User: How does a binder grip a surface where acidic and polar side chains sit among exposed hydrophobic ones? That is the problem on this largely helical face of a DUF2247 family protein from Pseudomonadota.

Target: MRSQSDILEDIANFKPMAGSWLPLDNLLNELWLAGEPSVSILPTLFGVFERFPADDGAGVLWSIVHGVEALPYNYEPLLRESYSRTPSEMARIMLARLAKSSGAA

Starting nanobody: EVQLVESGGGVVQPGGSLRLSCAASGFTSDDDDYYWYRQAAGIERELIASIYHGDSTEYVKSVKGRFTISRDNSENTMYLQMNSLRAEDTGLYYCAKRSFIPARRLPRPPGISFYWGQGTLVTVSS

Here is the predicted structure of the unmutated complex.
């Protein structure tokens, strides 16, 4: 099993070759299965939103949304920082989801 | 406990069709992601199809256009329709599920889990 930093390096360098997003999903699964990731992974994950701001990764980028929401961290400050730096559709969606869940609490 | 049970495998001639089912029990969510993997003899298990939020799907090149992944959330069942089958499609087919439980959803503990079925055998032979 590879280290968290090695997995994150591959995520940070990911590009969809021939339109395929499945290799990113394999990397994200590897990250999730390595145990509970540290909060330090968030900038790299939100960086994927920033690199592909108009894309949902054929649905794969929802793994980032749902995965981060399943972690025990307050991700909102880093998510807002990411959106401010490079607005992306997935970050916008994630911010909207955060607002709705806060109202439902 | 989450369990996945595949069915629908069997023997079929080249060019034929099969429909695989994967019944999920235990905790399920409409936000769960589902996968089909396959494993031929002497080869590592490979991801071949996935279905995500909003029913977006992805396929590897070797099955794209021939296989269709789908799901019925009311029945907690996921499917793989396999058409135009080839000898190379012979193998053990596994369904898998990735579940997310968000930190804001009490009383369930939050987390990310991955579950496998036991597999169903598909043999394509003339």
């Amino acid at each position: 099993m590879r280290s968290q930093s090695d997995i994150l390096e591959d995520i940070a360098n990911f590009k969809p070759m021939a339109g395929s997003w499945l290799p990113l999903d394999n990397l994200l699964n590897e990250l999730w299965l390595a145990g509970e990731p540290s909060v330090s992974i968030l900038p790299t994950l939100f960086g994927v939103f920033e690199r592909f701001p108009a894309d949902d990764g054929a649905g794969v980028l929802w793994s980032i949304v749902h995965g981060v929401e399943a972690l025990p961290y307050n991700y909102e400050p880093l998510l807002r920082e990411s959106y401010s730096r490079t607005p992306s559709e997935m970050a916008r969606i994630m911010l909207a989801r955060l607002a709705k869940s806060s109202g439902a609490a | 406990e989450v369990q996945l049970v595949e069915s629908g495998g069997g023997v079929v001639q080249p060019g034929g069709s099969l429909r695989l089912s994967c019944a999920a029990s235990g905790f399920t969510s409409d936000d769960d992601d589902y996968y089909w993997y396959r494993q031929a003899a002497g080869i590592e298990r490979e991801l071949i199809a996935s279905i995500y939020h909003g029913d977006s799907t992805e396929y590897v090149k070797s099955v794209k256009g021939r296989f269709t992944i789908s799901r019925d959330n009311s029945e907690n069942t996921m499917y793989l329709q396999m058409n135009s089958l080839r000898a190379e499609d012979t193998g053990l087919y596994y369904c898998a599920k990735r579940s997310f439980i968000p930190a804001r959803r009490l009383p369930r503990p939050p987390g990310i889990s991955f579950y496998w079925g036991q597999g169903t055998l598909v043999t394509v032979s003339s």

Expert: It has to replace the water it strips from polar groups while fitting against the nonpolar ones. All structures and binding outcomes here are computed, not measured. Numbering runs sequentially along each chain, without an antibody scheme, and substitutions are always in the binder.

User: After S50F+A103R+F114W, how well does it bind?

Expert: Ser50 grazes target Leu22, Ala103 shares a backbone hydrogen bond with target Glu69, and Phe114 rests against target Asn29. The variant is predicted to bind far less well. It has no reliable placement, so contacts cannot explain why.

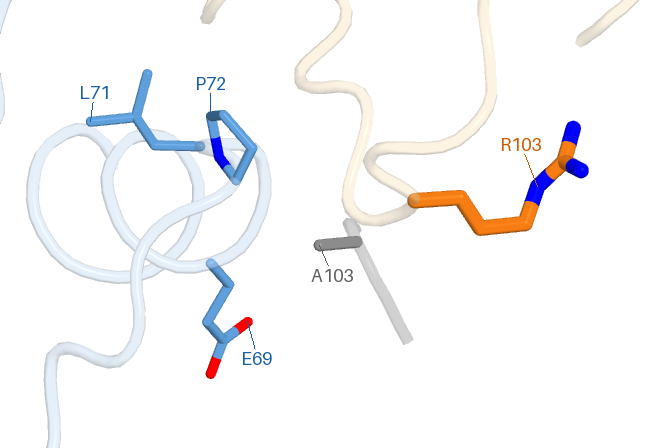
A103R overlaid on the earlier pose, with the old side chain gray, the new one orange, and target Glu69, Leu71 and Pro72 blue. The close-ups each come from a single predicted structure, whose polar contacts are dashed; some don't hold up in repeat predictions, and the text doesn't count them.

User: Up, down or flat for D31S+R104M+I112V+F114N?

Expert: Asp31 contacts target His66, Arg104 skims target Leu98 and Ser101, Ile112 covers target Trp32, Gly67 and Ala70, and Phe114 meets target Asn29. Predicted binding goes sharply down. No dependable complex emerges; reduced nonpolar packing is one possible cause.

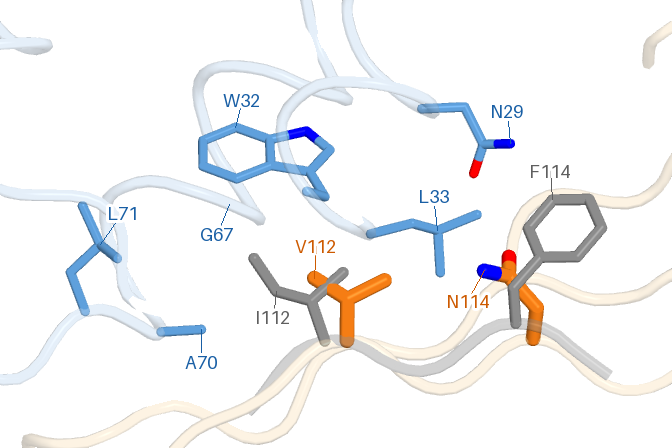
I112V and F114N with target Asn29, Trp32, Gly67 and Ala70.

User: Does Y35K+R98Y+F100L+R104S cost us anything?

Expert: Tyr35 hydrogen-bonds to target Asp25, which also pairs with binder Arg98. Phe100 lies against target His66 and Gly67, and Arg104 is peripheral. Yes, the predicted loss is large. Lys35 makes a salt bridge to target Asp25, but Tyr98 hardly engages and binder Pro102 leaves target Glu69, suggesting a poorly seated CDR3 loop.

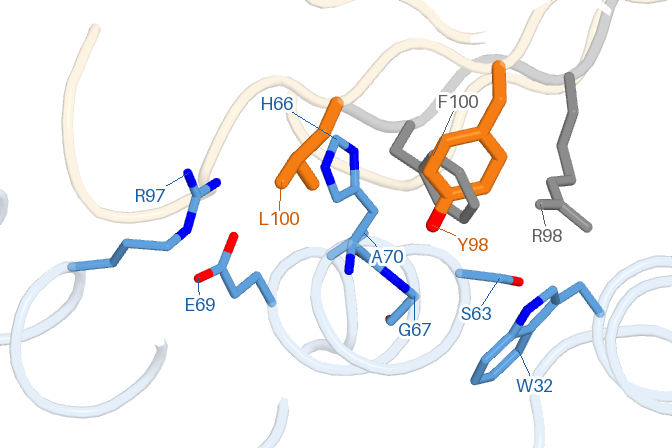
R98Y and F100L with target Ser63, His66, Gly67 and Ala70.

User: How well does Y35F+S50D+R104G bind?

Expert: Tyr35 bonds to target Asp25, while Ser50 and Arg104 make only glancing contacts. Much less well, the prediction says. Phe35 lacks the bonding hydroxyl, and Asp50 puts negative charge beside target Asp25, probably trading attraction for repulsion.

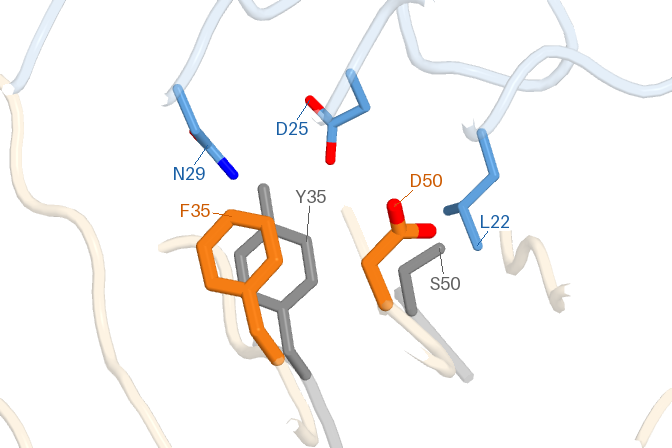
Y35F and S50D with target Leu22, Asp25 and Asn29.

User: Which way does E58D move binding?

Expert: Glu58, in CDR2, leans on target Leu22 and Ala58. Predicted binding goes up, making this the best design so far. Asp58 hydrogen-bonds to the backbone of target Trp21 and Leu22, and the backbone of binder Tyr59 gains a bond to target Ser20. Being one methylene shorter apparently positions the carboxylate to accept bonds from backbone amides.

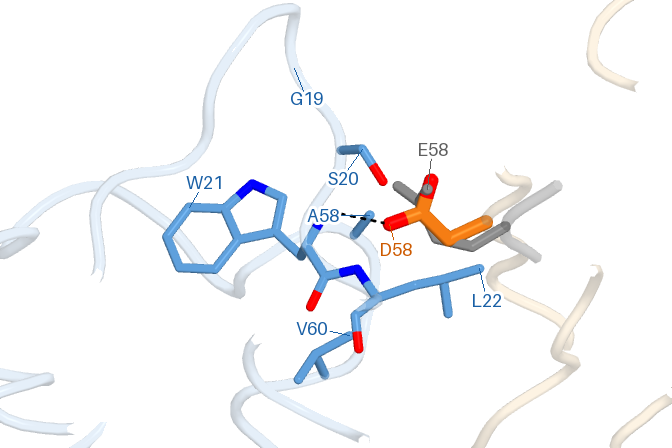
E58D with target Ser20, Trp21, Leu22 and Ala58.

User: Keeping Asp58, is there a cost to Y52L+F100T+R104K+F114V?

Expert: Tyr52 bonds to target Asp25 and covers target Gly59 and Val60. Phe100 meets target His66 and Gly67, Phe114 meets target Asn29, and Arg104 sits at the rim. Yes, a heavy predicted cost. Leu52 gives up target Asp25 and Thr100 gives up target Gly67, so lost bonding and packing may both contribute.

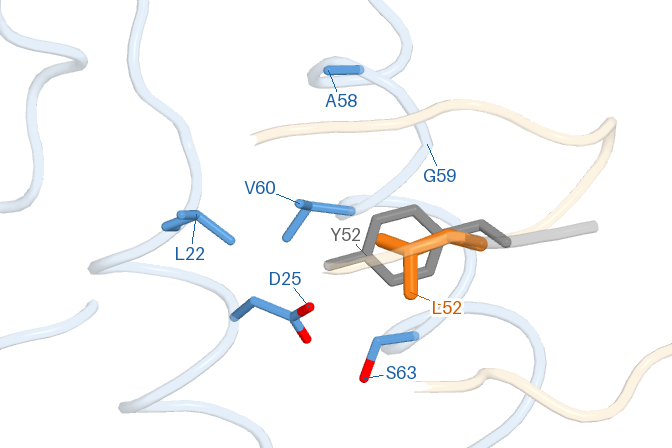
Y52L with target Asp25, Gly59 and Val60.

User: After Y35F+I101N+F114L, how is binding?

Expert: Tyr35 bonds to target Asp25, Ile101 brushes target Ala70, and Phe114 contacts target Asn29. Binding is expected to be weaker. Leu114 shifts to target Leu33, Asn101 stays marginal, and Phe35 scarcely reaches target Asp25. The missing hydroxyl is a plausible cause, though it is not isolated.

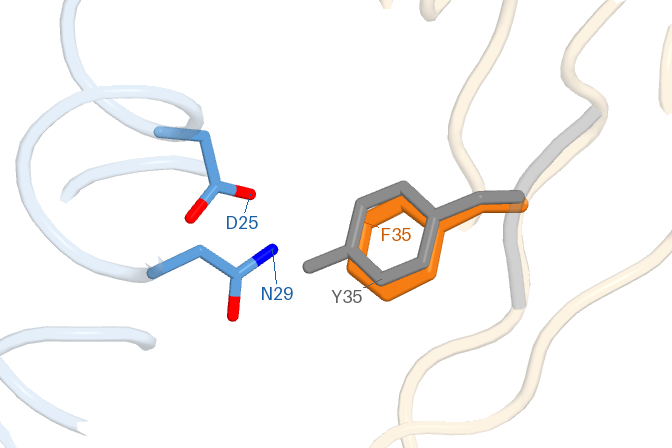
Y35F with target Asp25 and Asn29.

User: Up, down or flat with I101A+P110E+G111K?

Expert: All three original CDR3 residues lightly touch target Ala70. Steeply down, in the prediction. No convincing arrangement is found. Proline and glycine strongly influence backbone shape, so replacing them might distort the loop.

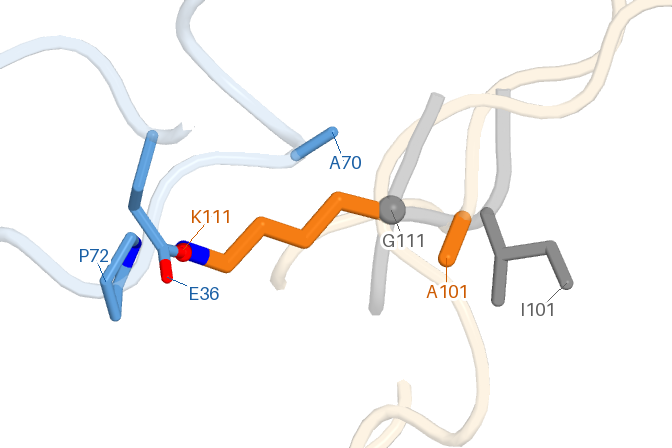
G111K and I101A with target Glu36, Ala70 and Pro72.

User: Does S56K+P102R+A103F sacrifice any binding?

Expert: Ser56 skims target Ala58 and Gly59, while Pro102 rests on target Glu69 and Ala103 bonds to its backbone. No, predicted binding improves, and all three carry forward. Lys56 forms a salt bridge with target Asp56, and Arg102 forms one with target Glu69, despite nearby target Arg97. Phe103 keeps the backbone bond and covers target Ala70, Leu71 and Pro72. Any of these additions could account for the gain.

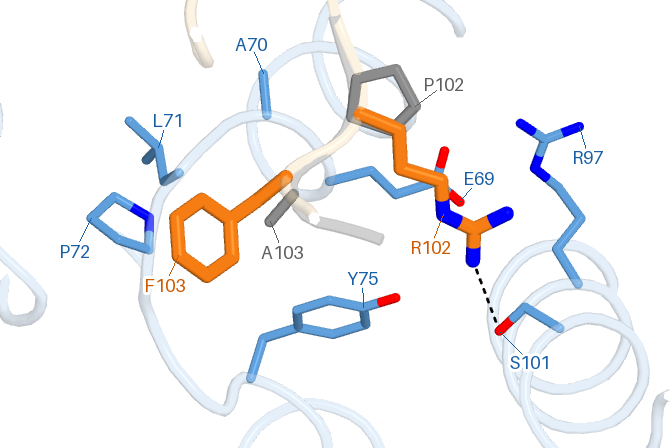
P102R and A103F with target Glu69, Ala70, Leu71, Pro72 and Arg97.

User: How well does it bind after S50A+Y52K+R98Y?

Expert: Ser50 grazes target Leu22, Tyr52 and Arg98 both engage target Asp25, and Arg98 also bonds to target Ser63. About as well as before, by prediction, so these are not kept. Lys52 takes over the salt bridge to target Asp25 while Tyr98 settles against target Asn29 and Trp32, perhaps offsetting what is lost.

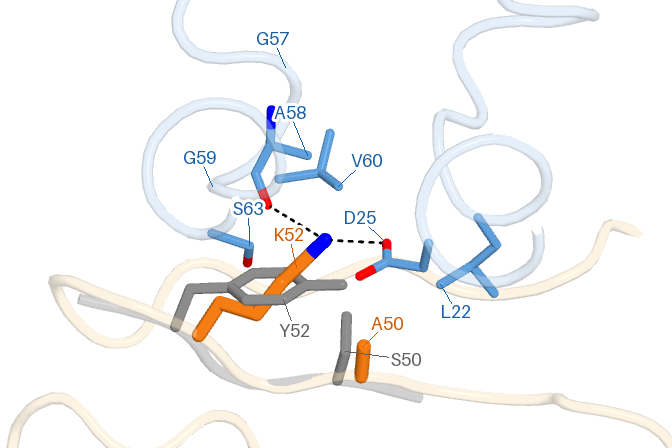
Y52K and S50A with target Leu22, Asp25, Ala58 and Val60.

User: Is P109R up, down or flat?

Expert: Pro109 has no lasting target contact. The prediction is flat, and proline stays. Arg109 pairs with target Glu36, but a peripheral salt bridge may barely repay the cost of shedding water.

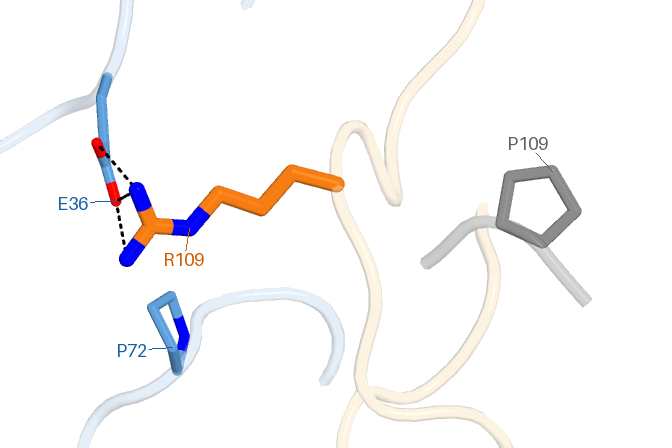
P109R with target Glu36 and Pro72, the old binder overlaid on the new pose.

User: Do we lose anything with H53I+R102Q+F114V?

Expert: His53 contacts target Trp62, Arg102 pairs with target Glu69, and Phe114 spans target Asn29 and Leu33. Yes, modelled binding weakens. Ile53 keeps its contact, but Gln102 offers a neutral hydrogen bond in place of the salt bridge, and Val114 hardly reaches the target. Either loss could matter.

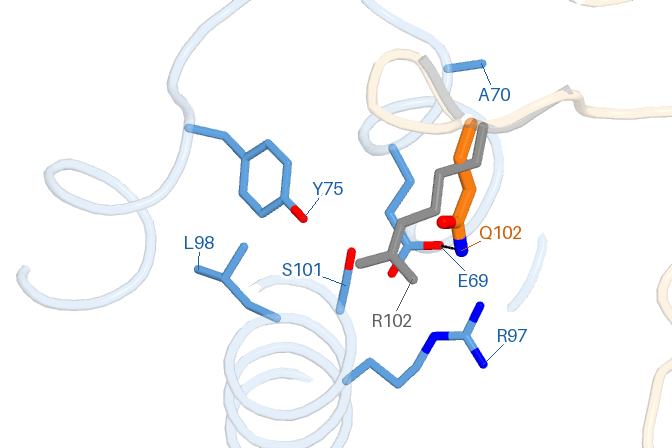
R102Q with target Glu69, Arg97 and Ser101.

User: How does Y35F+S50I+F114D fare?

Expert: Tyr35 bonds to target Asp25, Ser50 brushes target Leu22, and Phe114 covers target Asn29 and Leu33. It is predicted to bind far less well. Its placement is uncertain, though removing a hydrogen-bond donor and putting charge beside a leucine are both plausible penalties.

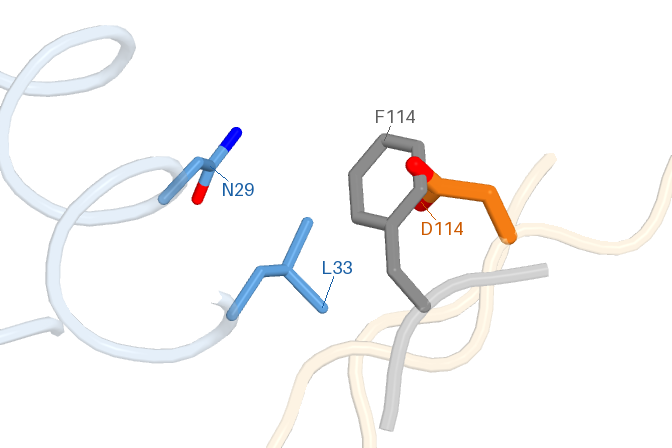
F114D with target Asn29 and Leu33.

User: Up, down or flat for D33N+R98M+I101V+P107R?

Expert: Binder Asp33 and Pro107 lack steady contacts, Arg98 engages target Asp25 and Ser63, and Ile101 grazes target Ala70. Predicted binding is up, and this becomes the best design so far. Asn33 now bonds to target Ser63, Met98 lies along target Asn29 and Leu33, and binder Tyr35 adds a bond to target Asn29. Val101 and Arg107 make little or no contact. Neutral bonds and packing seem able to replace the salt bridge.

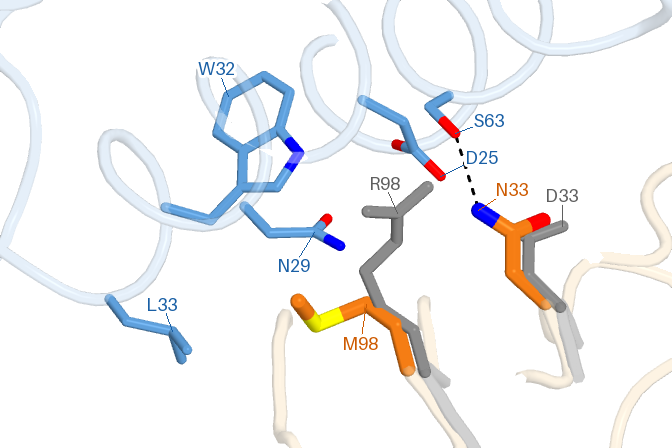
R98M and D33N with target Asp25, Asn29, Leu33 and Ser63.

User: Does Y35Q+D58E+F103R cost binding?

Expert: Tyr35 bonds to target Asp25 and Asn29, Asp58 to the backbone of target Trp21 and Leu22, and Phe103 covers target Ala70 through Pro72. Yes, a loss is predicted. Gln35 keeps both bonds without the ring's packing, Glu58 keeps just one backbone bond, and Arg103 packs only against target Pro72. The fit probably loosens in several places.

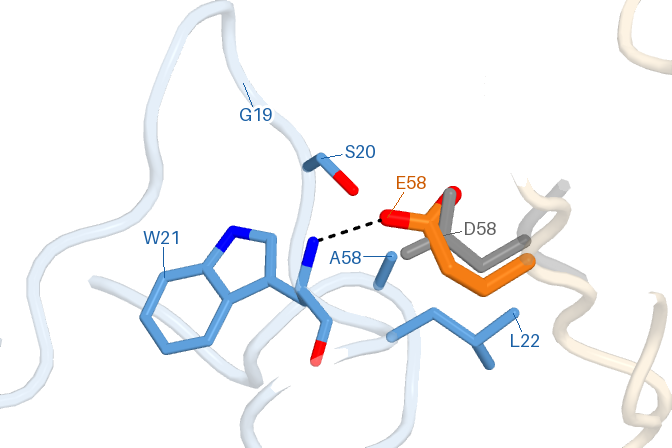
D58E with target Ser20, Trp21, Leu22 and Ala58.

User: After Y52W+H53I+F100N, how well does it bind?

Expert: Tyr52 bonds to target Asp25, His53 touches target Trp62 and His66, and Phe100 sits against target Trp32, His66 and Gly67. Far less well, as modelled. There is no trustworthy complex, so the cause remains open.

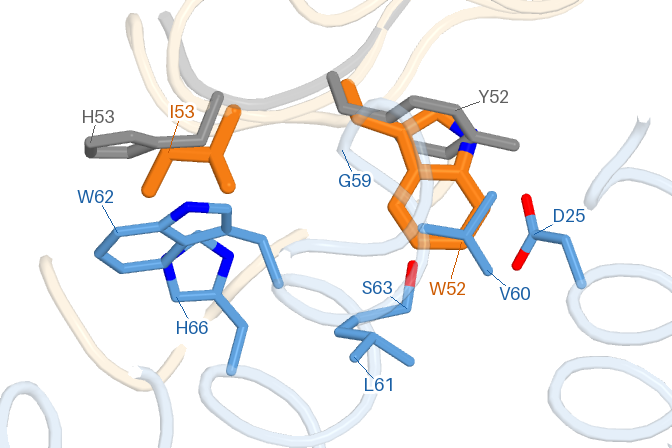
Y52W and H53I overlaid on the earlier pose, with target Asp25, Trp62 and His66.

User: Which direction does D31L+V101I+I112Q take binding?

Expert: Asp31 hydrogen-bonds to target His66, Val101 skims target Ala70, and Ile112 covers target Trp32, Gly67 and Ala70. Down, in the prediction. Leu31 loses the hydrogen bonds, and Ile101 remains marginal. Gln112 bonds to the backbone of target Gly67, but its amide may suit this nonpolar patch poorly.

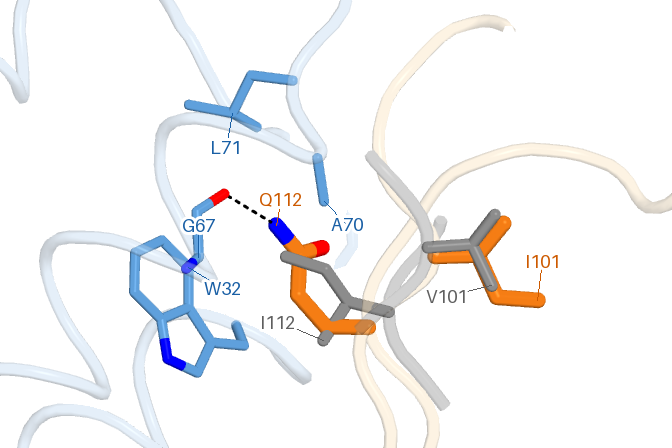
I112Q and V101I with target Trp32, Gly67 and Ala70.

User: Is there any cost to Y34N+P109R+F114L?

Expert: Tyr34 and Pro109 have no persistent target contacts, and Phe114 rests on target Leu33. No, predicted binding gains, and all three are kept. Leu114 still meets target Leu33, while Asn34 and Arg109 find no steady partner, so the contacts do not explain the improvement.

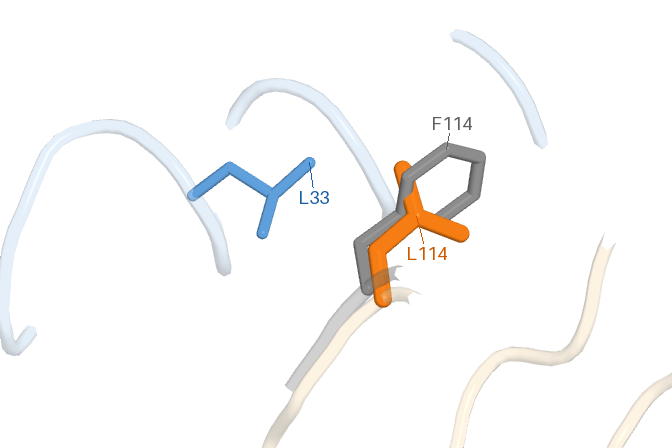
F114L with target Leu33.

User: Which design is best overall?

Expert: The one combining E58D, S56K+P102R+A103F, D33N+R98M+I101V+P107R and Y34N+P109R+F114L. It is predicted to bind far better than the start, with a confidently modelled interface.

Final nanobody: EVQLVESGGGVVQPGGSLRLSCAASGFTSDDDNNYWYRQAAGIERELIASIYHGDKTDYVKSVKGRFTISRDNSENTMYLQMNSLRAEDTGLYYCAKMSFVRFRRLRRRPGISLYWGQGTLVTVSS

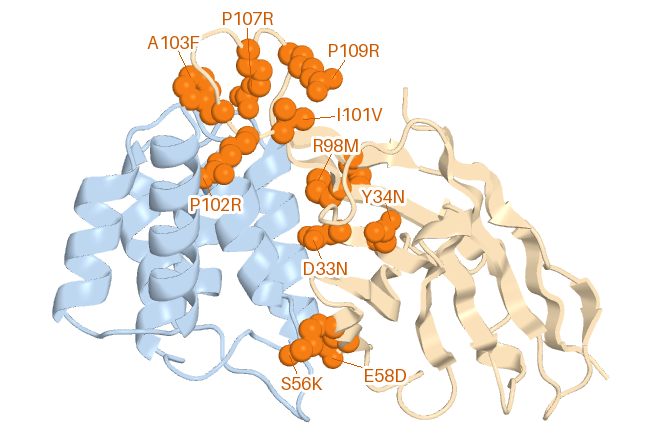
The final complex, with the target pale blue, the binder pale orange and side chains that differ from the start as orange spheres.

User: What does this target want from a binder?

Expert: The predictions favor hydrogen-bond donors around target Asp25, supplied by binder Tyr35 and Tyr52, although Lys52 is tolerated in one combination. They favor a short carboxylate at binder position 58 against the backbone of target Trp21 and Leu22, the only gain traced to a single substitution.

Grouped substitutions support positive Lys56 and Arg102 opposite target Asp56 and Glu69, and neutral Asn33 beside target Ser63. They also favor a hydrophobic CDR3 face: Met98 and Leu114 on target Leu33, Phe100 and Ile112 around target Trp32, and Phe103 over target Ala70 through Pro72.

The predictions disfavor designs that replace binder Tyr35, put an acid beside target Asp25, shrink binder Phe100, or make binder Ile112 smaller or polar, though each of those changes appears only alongside others. An extra salt bridge at the rim brings no predicted gain by itself.